We start with an antibody Fv modelled against an ASCH domain-containing protein from Levilactobacillus.

Here is the target: MTQSITTIYDDQLPTLLLALHPDATTAVLSGHKILEFRKRFFPRPFQAFVYTTGRGIQFFMRCGAAYQGPAATVAKLGTLVQHSNFAATMHYLGAGSTGIAVPIQATYRLTTTVTLADLRAVAPQVAVPQTYTFLDQPQRAELLTYLTQQSYDLHHQVDWHRRQPMVDALFS

And here is the starting design: VH: QVQLQESGAGLVKPSETLSLTCGVAGGSISSYFWSWIRQPPGKGLEWIGEIFSRGYTNYNPSLKSRVTISVDTSKSQFSLKLSSVTAADTAVYYCAREEIYDGGMPALAYWGQGTLVTVSS VL: DIQMTQSPSILSASVGDRVTITCRASQSSSSYLAWYQQKPGKAPTLVIYDATTLQSGVPSRFSGTESGTEFTLTISSLQPDDFATYYCQQIARRPYTFGQGTKLEIK

This is the structural model for those sequences.
């Protein structure tokens, strides 16, 4: 059964547009990826439409406040909660640097990919963000309305309560 | 151009509740983070908390048991309540709005002029 | 909590001087830092966001740097309008703490 994003949209959360590579989108939608690693990112809880590079917007997600710490600590969290490759994560973040891990709490797969052409039909100047775009701005109200009207056909909820002890062991 | 104005009682008795309202003009109250900050006379700035729209709140842990921030969208106002006040809560109270920059970090770009609240018997 | 320590607490300088104010975070903030200017009896105004980016309307003599946990605000040629108290604020982790302030006063 399909439903509109409006039915799960939380107007009390900030809404972002952000991009992921195709293999990251696949991992998120399969439930394997529950953390998004960044060198810097919006630090508060948010919801987001996710643009898959080269494809378009393929899903909507809800995320908690970012975990921030030494790259090794952030990479170890990834190993504990999603079995990610510690060395690969360290290479991305940079040894000796601060890293960000954004917890994914829920995902909603769109029934139809919203292409860049579809987006530009509504908002001609829209661009795929390098980091993120804040959709809640008044000048983006038409684009946000268009996006919240899209349908989703798959919902996944991540159990962060079960994983909280691993988080607390690293970020206490 | 958004404009913010604090209002409320300037004198509050110890153990009572400090209550302030920030009126918002020249812009939407939704879709932004709205903050309260205070500054004791001659002292530095202390972040009290924030609200996004009518639901997501973050409070300074040192104050969280006594703080409530809320929004009234029909009046274009947001408010601060601080319960069980003492003389230590005497300060100039500011309301503020963040500017959120695409790809950047939020910062308090718009401030009210501030209002002094004195806690005294 | 991330503590923000500013130095110096008071800085005396003359018009035309180059001045630097330092803010140190007790933990990394990943460029989640802003600088504010406050004149007596007035609300703070935003000078720098994102550690290094000037707010619109701020003169180009202001600049910010970041290195590890150390952040600086520099005024390249001090003007009369720049005598004020300056605060840094980290926005990386709640509570979003301010530094204790640096008063920049005329020598």
């Amino acid at each position: 059964m399909t439903q509109s994003i409006t039915t799960i949209y939380d107007d009390q959360l900030p809404t972002l547009l952000l991009a992921l590579h195709p293999d990251a989108t696949t991992a998120v939608l399969s439930g394997h990826k529950i953390l998004e690693f960044r060198k810097r990112f919006f630090p508060r809880p948010f919801q987001a439409f996710v643009y898959t590079t080269g494809r378009g917007i393929q899903f909507f997600m809800r995320c908690g406040a970012a975990y921030q710490g030494p790259a090794a600590t952030v990479a170890k969290l990834g190993t504990l909660v999603q079995h990610s490759n510690f060395a690969a994560t360290m290479h991305y973040l940079g040894a000796g640097s601060t890293g960000i891990a954004v917890p994914i709490q829920a995902t909603y797969r769109l029934t139809t990919t919203v292409t860049l052409a579809d987006l530009r039909a509504v908002a001609p100047q829209v661009a795929v963000p390098q980091t993120y775009t804040f959709l809640d701005q008044p000048q983006r109200a038409e684009l946000l309305t268009y996006l919240t009207q899209q349908s989703y056909d798959l919902h996944h909820q991540v159990d962060w309560h079960r994983r909280q002890p691993m988080v607390d062991a690293l970020f206490s | 151009q958004v404009q913010l104005q604090e209002s409320g009682a300037g004198l509050v008795k110890p153990s009572e509740t400090l209550s302030l309202t920030c009126g918002v003009a020249g812009g939407s109250i939704s879709s932004y983070f709205w903050s309260w900050i205070r500054q004791p006379p001659g002292k530095g700035l202390e972040w009290i908390g924030e609200i996004f729209s009518r639901g997501y709140t973050n409070y300074n842990p040192s104050l969280k048991s006594r703080v409530t921030i809320s929004v009234d969208t029909s009046k274009s106002q947001f408010s601060l309540k601080l319960s069980s006040v003492t003389a230590a809560d005497t300060a100039v109270y500011y309301c503020a709005r963040e500017e959120i920059y695409d790809g950047g970090m939020p910062a308090l770009a718009y401030w009210g002029q501030g209002t002094l609240v004195t806690v005294s018997s | 909590d991330i503590q923000m320590t500013q130095s110096p607490s008071i800085l005396s300088a003359s018009v035309g001087d180059r001045v630097t104010i330092t803010c140190r975070a007790s933990q990394s903030s990943s460029s989640y830092l802003a600088w504010y200017q406050q004149k007596p009896g007035k609300a703070p105004t935003l000078v720098i966001y994102d550690a290094t980016t000037l707010q619109s309307g701020v003169p180009s003599r202001f600049s910010g740097t970041e290195s590890g946990t150390e952040f600086t605000l520099t005024i390249s040629s001090l003007q009369p309008d720049d005598f004020a108290t300056y605060y840094c604020q980290q926005i990386a982790r709640r509570p979003y703490t301010f530094g204790q302030g640096t008063k920049l006063e005329i020598k």

Every structure and outcome that follows is a computed prediction, untested by experiment. H: and L: mark the binder's heavy and light chains, target residues have no prefix, and numbering runs sequentially along each chain.

The Fv sits mostly on target loops. H:E50 and H:E98 form salt bridges with R44, while H:F33, H:Y56 and L:Y96 pack around it. CDR-H3 lies along Y132 to F134, and the light chain reaches R40, F41, Q68 and T98. Each mutant is built on, and compared with, the best design so far, our parent sequence.

## Mutant 1

H:Y56R replaces a CDR-H2 tyrosine resting against R44 and P45. Introduced into this binder, it is predicted to be a neutral change. The arginine packs against L13 and P45, and H:R54 gains a salt bridge with D11, perhaps offsetting the lost ring. We keep the tyrosine.

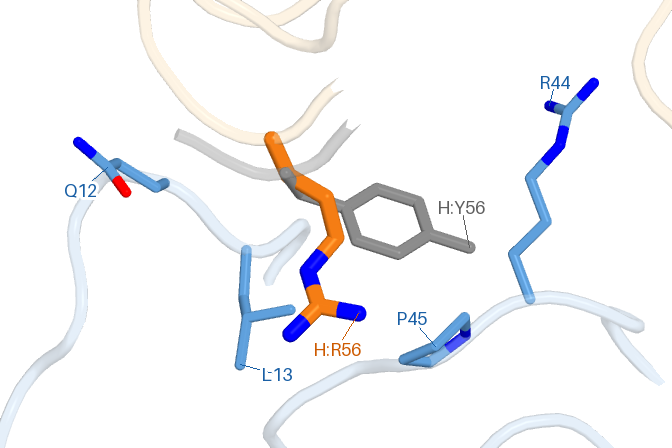
H:Y56R, old side chain gray and new orange, with target Q12, L13, R44 and P45 in blue. These views use one predicted model apiece and draw its polar contacts as dashes; the description keeps to bonds found in a majority of the models.

## Mutant 2

H:Y56D replaces that same tyrosine, and H:E98Q neutralizes the CDR-H3 partner of R44. If both are introduced, binding is expected to weaken. The aspartate only grazes L13 and P45, and the salt bridge becomes a hydrogen bond. Either loss could be responsible.

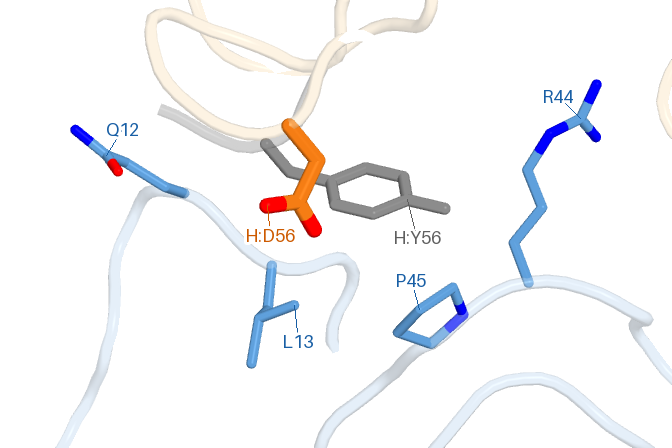
H:Y56D with Q12, L13, R44 and P45.

## Mutant 3

H:S31G removes a CDR-H1 side chain that touches D136 and hydrogen-bonds to its backbone. The change is computed to be favorable for binding, and it joins the parent sequence. Glycine only brushes F134 and D136, so the contacts don't explain the gain.

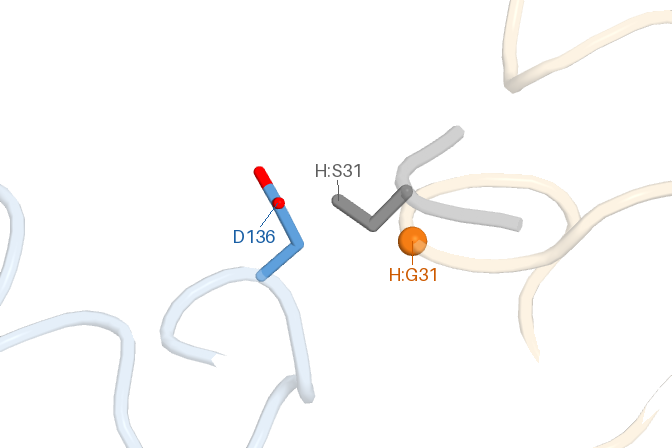
H:S31G beside D136.

## Mutant 4

L:S28 hydrogen-bonds to T98, while H:Y101 skims Y132 and L:I91 skims P43. Consider H:Y101V, L:S28V and L:I91L, which together improve predicted binding. L:V28 packs against P70, and nearby L:S30 engages Q68 and I100; the other two new side chains make little contact. A better-seated CDR-L1 may help, but we can't credit one change. All three carry forward.

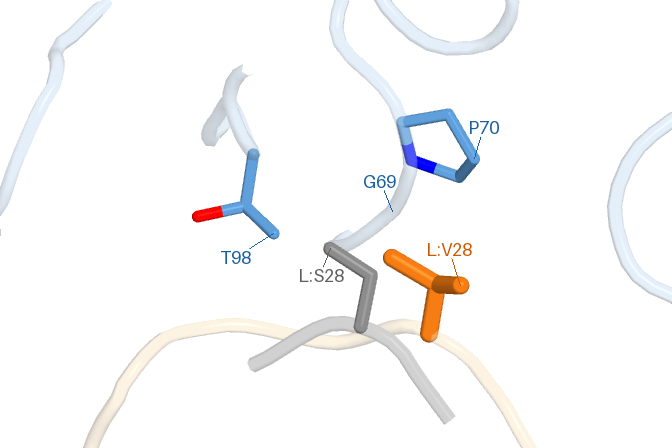
L:S28V with G69, P70 and T98.

## Mutant 5

H:S28I enlarges a CDR-H1 serine that just reaches P138. The model says it leaves the interface about as strong. Isoleucine packs against P138, plausibly too peripheral a contact to matter, and we keep the serine.

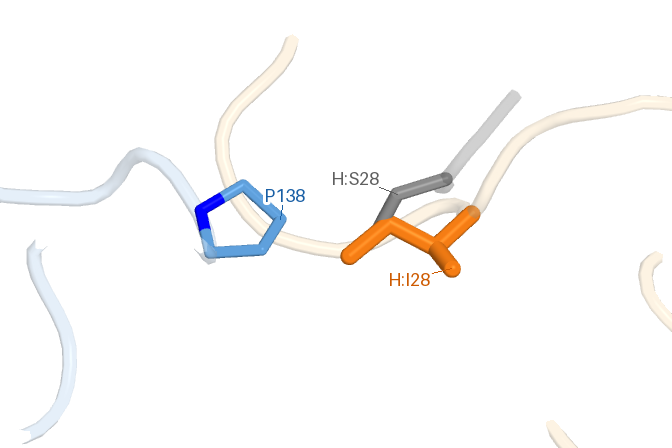
H:S28I beside P138.

## Mutant 6

H:G103P replaces a CDR-H3 glycine bonded backbone to backbone with Y132, and L:D50E lengthens the CDR-L2 acid paired with R40. Introduced together, they are a predicted setback. The salt bridge survives, but proline rests against T131 and the Y132 bond disappears. Proline's rigid backbone, with no amide hydrogen, is a likely cause, though it isn't tested alone.

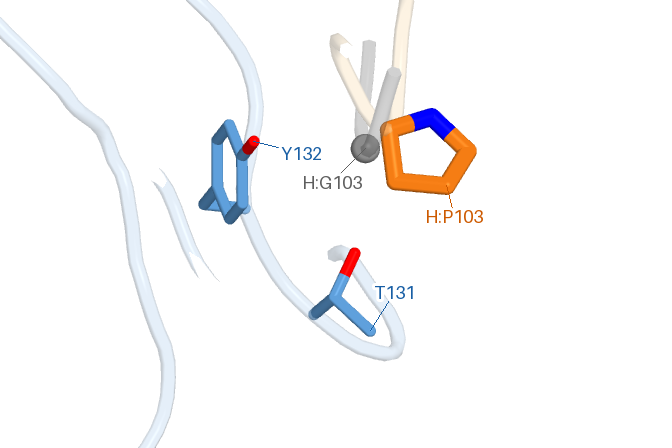
H:G103P with T131 and Y132.

## Mutant 7

H:F33L removes a ring lying against P14, F42 and R44, while H:E98Q and L:D50H remove acids paired with R44 and R40. If these are introduced, binding is expected to weaken sharply. The model can't place the binder reliably, perhaps because several anchors go at once.

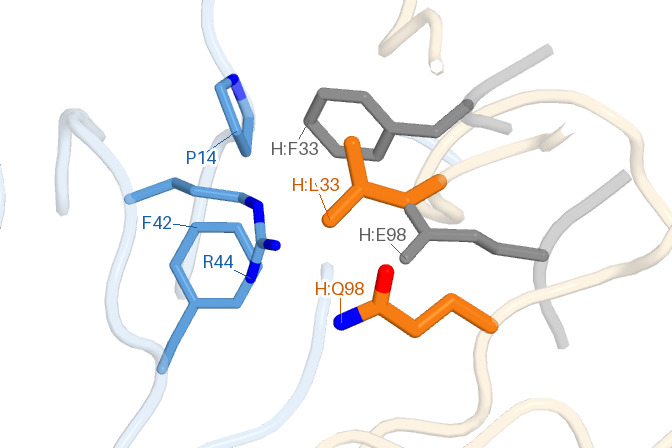
H:F33L and H:E98Q with P14, F42 and R44.

## Mutant 8

H:E98K, on its own, reverses the charge of a salt-bridge partner of R44. It is strongly unfavorable for predicted binding. The Fv adopts a different pose, with the lysine pairing with D23. Repulsion from R44 probably disfavors the original arrangement.

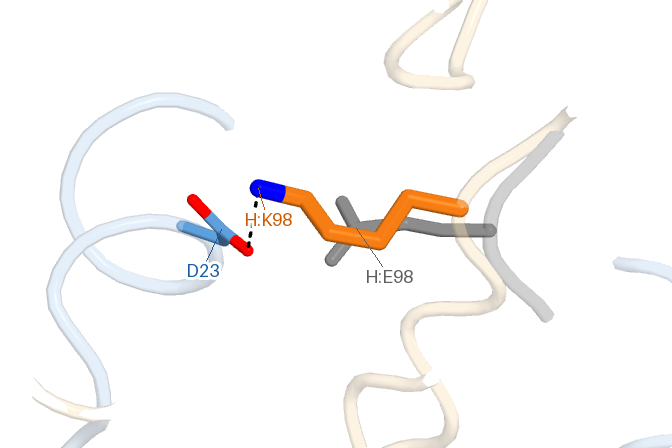
H:E98K with D23, the old binder laid onto the new pose.

## Mutant 9

H:G31 brushes D136 and Q137, H:G103 bonds to the Y132 backbone, and L:S31 grazes R40 and T98. Consider H:G31L, H:G103L and L:S31Q, which greatly worsen modelled binding. No dependable pose emerges. The larger side chains may crowd the interface, but we can't say which matters.

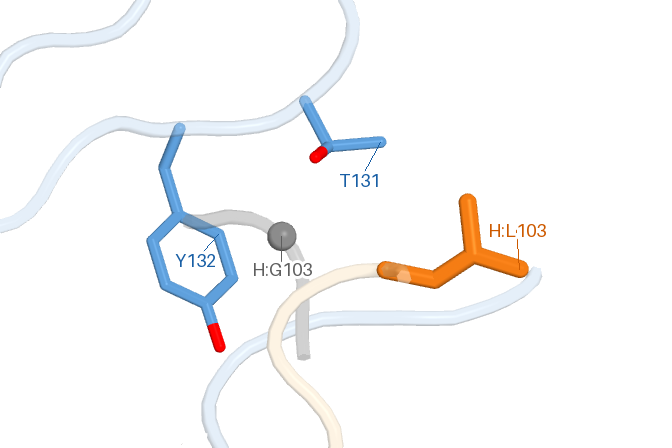
H:G103L with T131 and Y132, the mutant laid onto the earlier pose.

## Mutant 10

H:E50S removes the other salt bridge to R44, from CDR-H2. The model says the interface holds about as well. Serine hardly reaches R44, but H:P106 now packs there. This acid seems dispensable while H:E98 remains. The parent sequence stands.

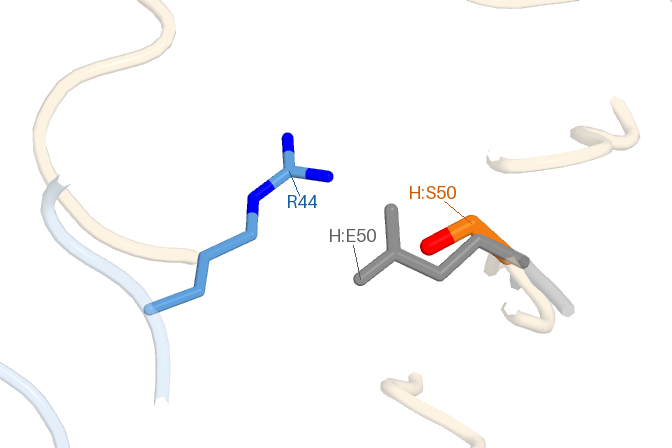
H:E50S beside R44.

## Mutant 11

H:E50Y swaps that same acid for a ring, and L:R94P replaces a CDR-L3 arginine skimming R44 and P45. Introduced into this binder, the pair is a predicted improvement, and both carry forward. H:Y50 and H:P106 pack against R44, while L:P94 makes no steady target contact. Aromatic packing may help, as may removing a positive charge near R44.

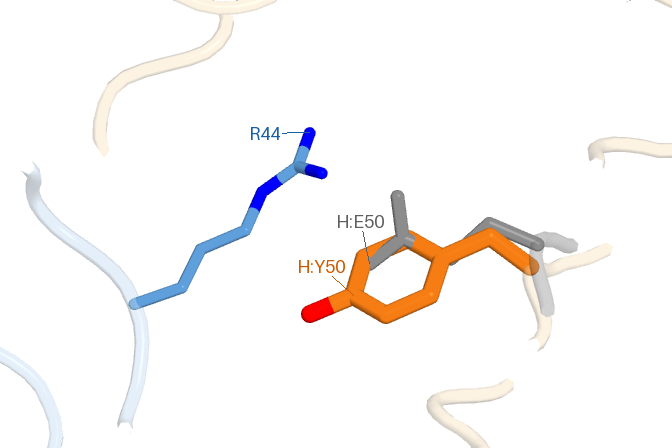
H:E50Y beside R44.

## Mutant 12

L:V28S returns the CDR-L1 valine against P70 to serine. If it is introduced, binding is expected to stay about the same. Serine also packs against P70, suggesting that valine isn't essential here. The parent sequence keeps L:V28.

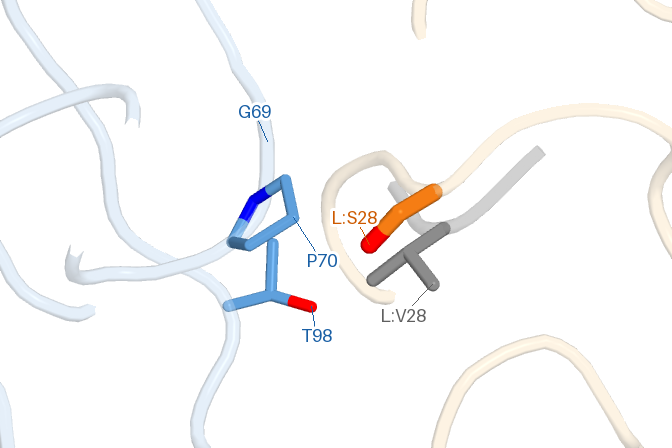
L:V28S with G69, P70 and T98.

## Mutant 13

H:S28V and L:S29T alter serines that lightly touch P138 and T98, respectively. The pair is neutral for predicted binding and isn't kept. Valine packs against P138, and threonine grazes Q68. L:R93 gains a hydrogen bond to Q68 as L:S30 and L:S31 lose theirs to Q68 and R40, apparently an even trade overall.

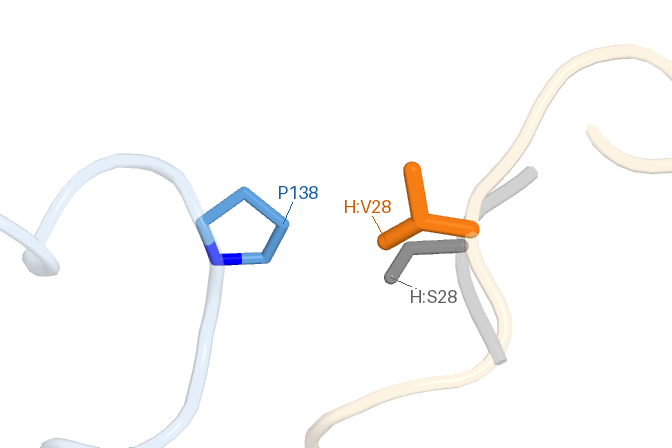
H:S28V beside P138.

## Mutant 14

H:F33 lies against P14, F42 and R44, H:G55 brushes Q12, and H:G103 bonds to Y132. Consider H:F33Y, H:G55Y and H:G103L, which make computed binding far worse. H:Y55 gains packing against Q12, but H:Y33 loses P14, and H:L103 trades the backbone bond for contact with T131. That echoes the proline mutant and suggests the glycine matters, without isolating it.

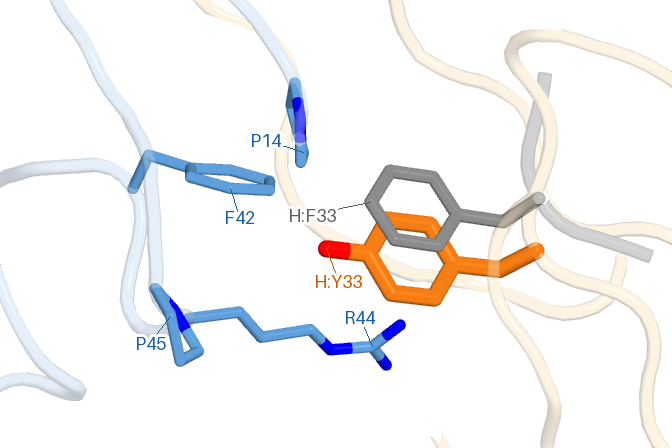
H:F33Y with P14, F42, R44 and P45.

## Mutant 15

Next come H:E98S, H:I100E and L:S29I. H:E98 pairs with R44, H:I100 packs against F134 and bonds through its backbone to Q137, and L:S29 skims T98. The model says these changes severely weaken the interface, and it finds no trustworthy pose. Plausibly, R44 misses its remaining acidic partner, and glutamate suits the hydrophobic F134 poorly.

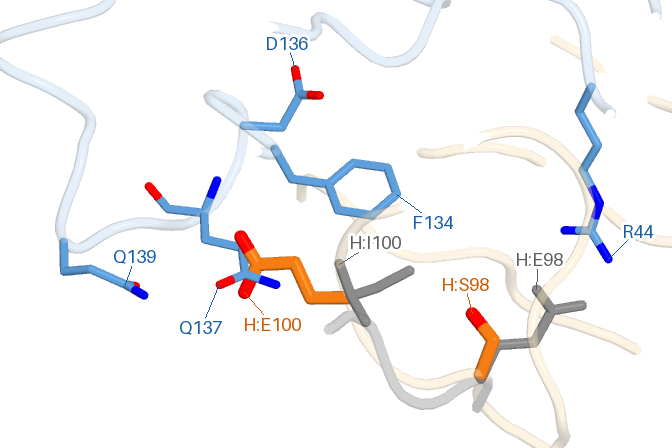
H:I100E and H:E98S with R44, F134, D136, Q137 and Q139, the mutant laid onto the earlier pose.

## Mutant 16

H:Y50E and H:E98V replace a ring and an acid that both contact R44, and L:S29I again replaces the serine near T98. The combination is predicted to be neutral for binding. H:V98 scarcely reaches R44 and L:I29 grazes Q68, but H:E50 takes over the salt bridge, so it seems either position can supply the charge. The parent sequence stays.

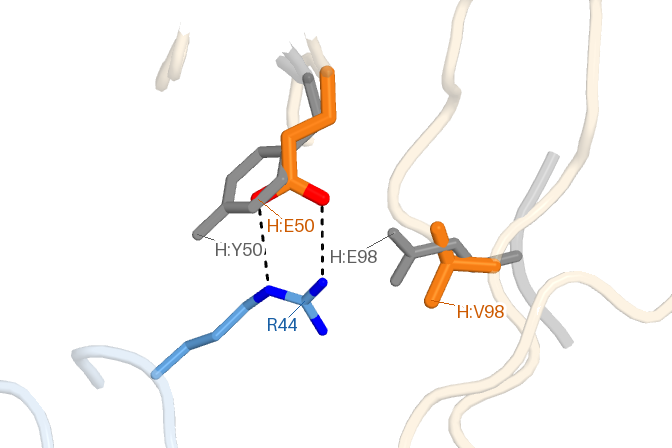
H:Y50E and H:E98V around R44.

## Mutant 17

H:E98Q neutralizes the partner of R44, and L:Y32I removes a CDR-L1 tyrosine that bonds to the F41 backbone and packs against P43, Q68 and I100. Introduced together, they are a large predicted setback. The pose changes, with H:Q98 hydrogen-bonding to D23 and L:I32 against target H21. Losing both anchors likely undoes the original fit.

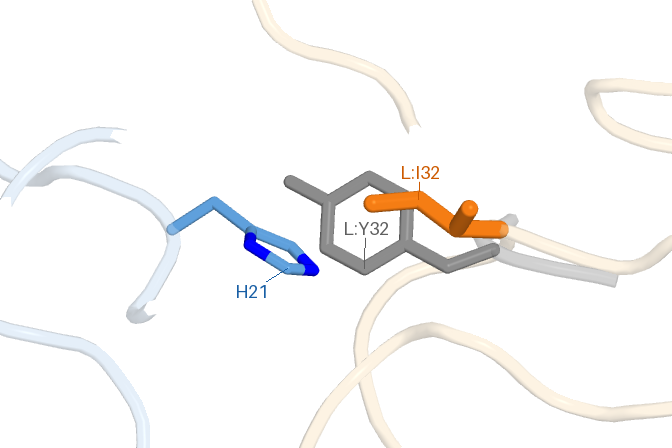
L:Y32I with target H21, the old binder laid onto the new pose.

## What this target wants

The best design is mutant 11, predicted to bind far better than the start, with a confidently modelled interface. It carries H:S31G, H:E50Y, H:Y101V, L:S28V, L:I91L and L:R94P.

Here is its sequence: VH: QVQLQESGAGLVKPSETLSLTCGVAGGSISGYFWSWIRQPPGKGLEWIGYIFSRGYTNYNPSLKSRVTISVDTSKSQFSLKLSSVTAADTAVYYCAREEIVDGGMPALAYWGQGTLVTVSS VL: DIQMTQSPSILSASVGDRVTITCRASQVSSSYLAWYQQKPGKAPTLVIYDATTLQSGVPSRFSGTESGTEFTLTISSLQPDDFATYYCQQLARPPYTFGQGTKLEIK

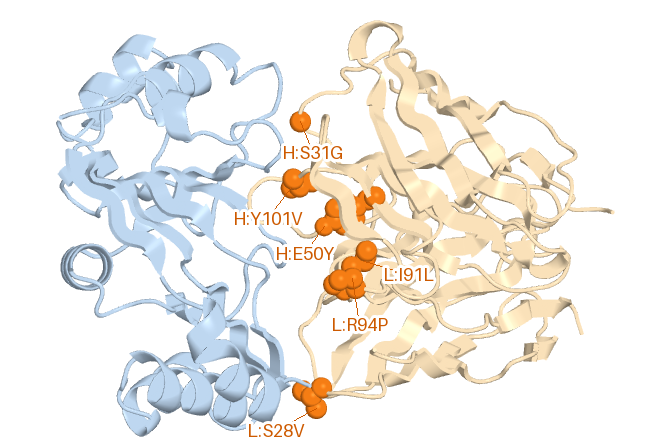
The final complex, target pale blue and binder pale orange, with side chains that differ from the start as orange spheres.

The predictions favor surrounding R44 with an acid and several rings: H:E98 supplies the charge, while H:F33, H:Y50, H:P106 and L:Y96 pack around it. An acid at heavy position 50 appears able to stand in. Alongside, the aromatic H:F52 and H:Y56 cover the loop around L13.

In CDR-H3, the favored designs keep hydrophobic H:I100 against F134 and H:M105 against F41, acidic H:D102 paired with R140, and H:G103 and H:G104 bonded through their backbones to Y132. The light chain offers an acid, L:D50, to R40 and a tyrosine, L:Y32, to F41 and P43. Glycine is preferred to serine at heavy position 31, whereas extra packing against P138 brings no predicted gain.

The predictions argue most directly against a positive charge at heavy position 98. On the less certain evidence of combined changes, they also argue against leaving R44 without an acid, replacing H:G103, putting a charge at H:I100, or giving up the rings of H:F33 and L:Y32.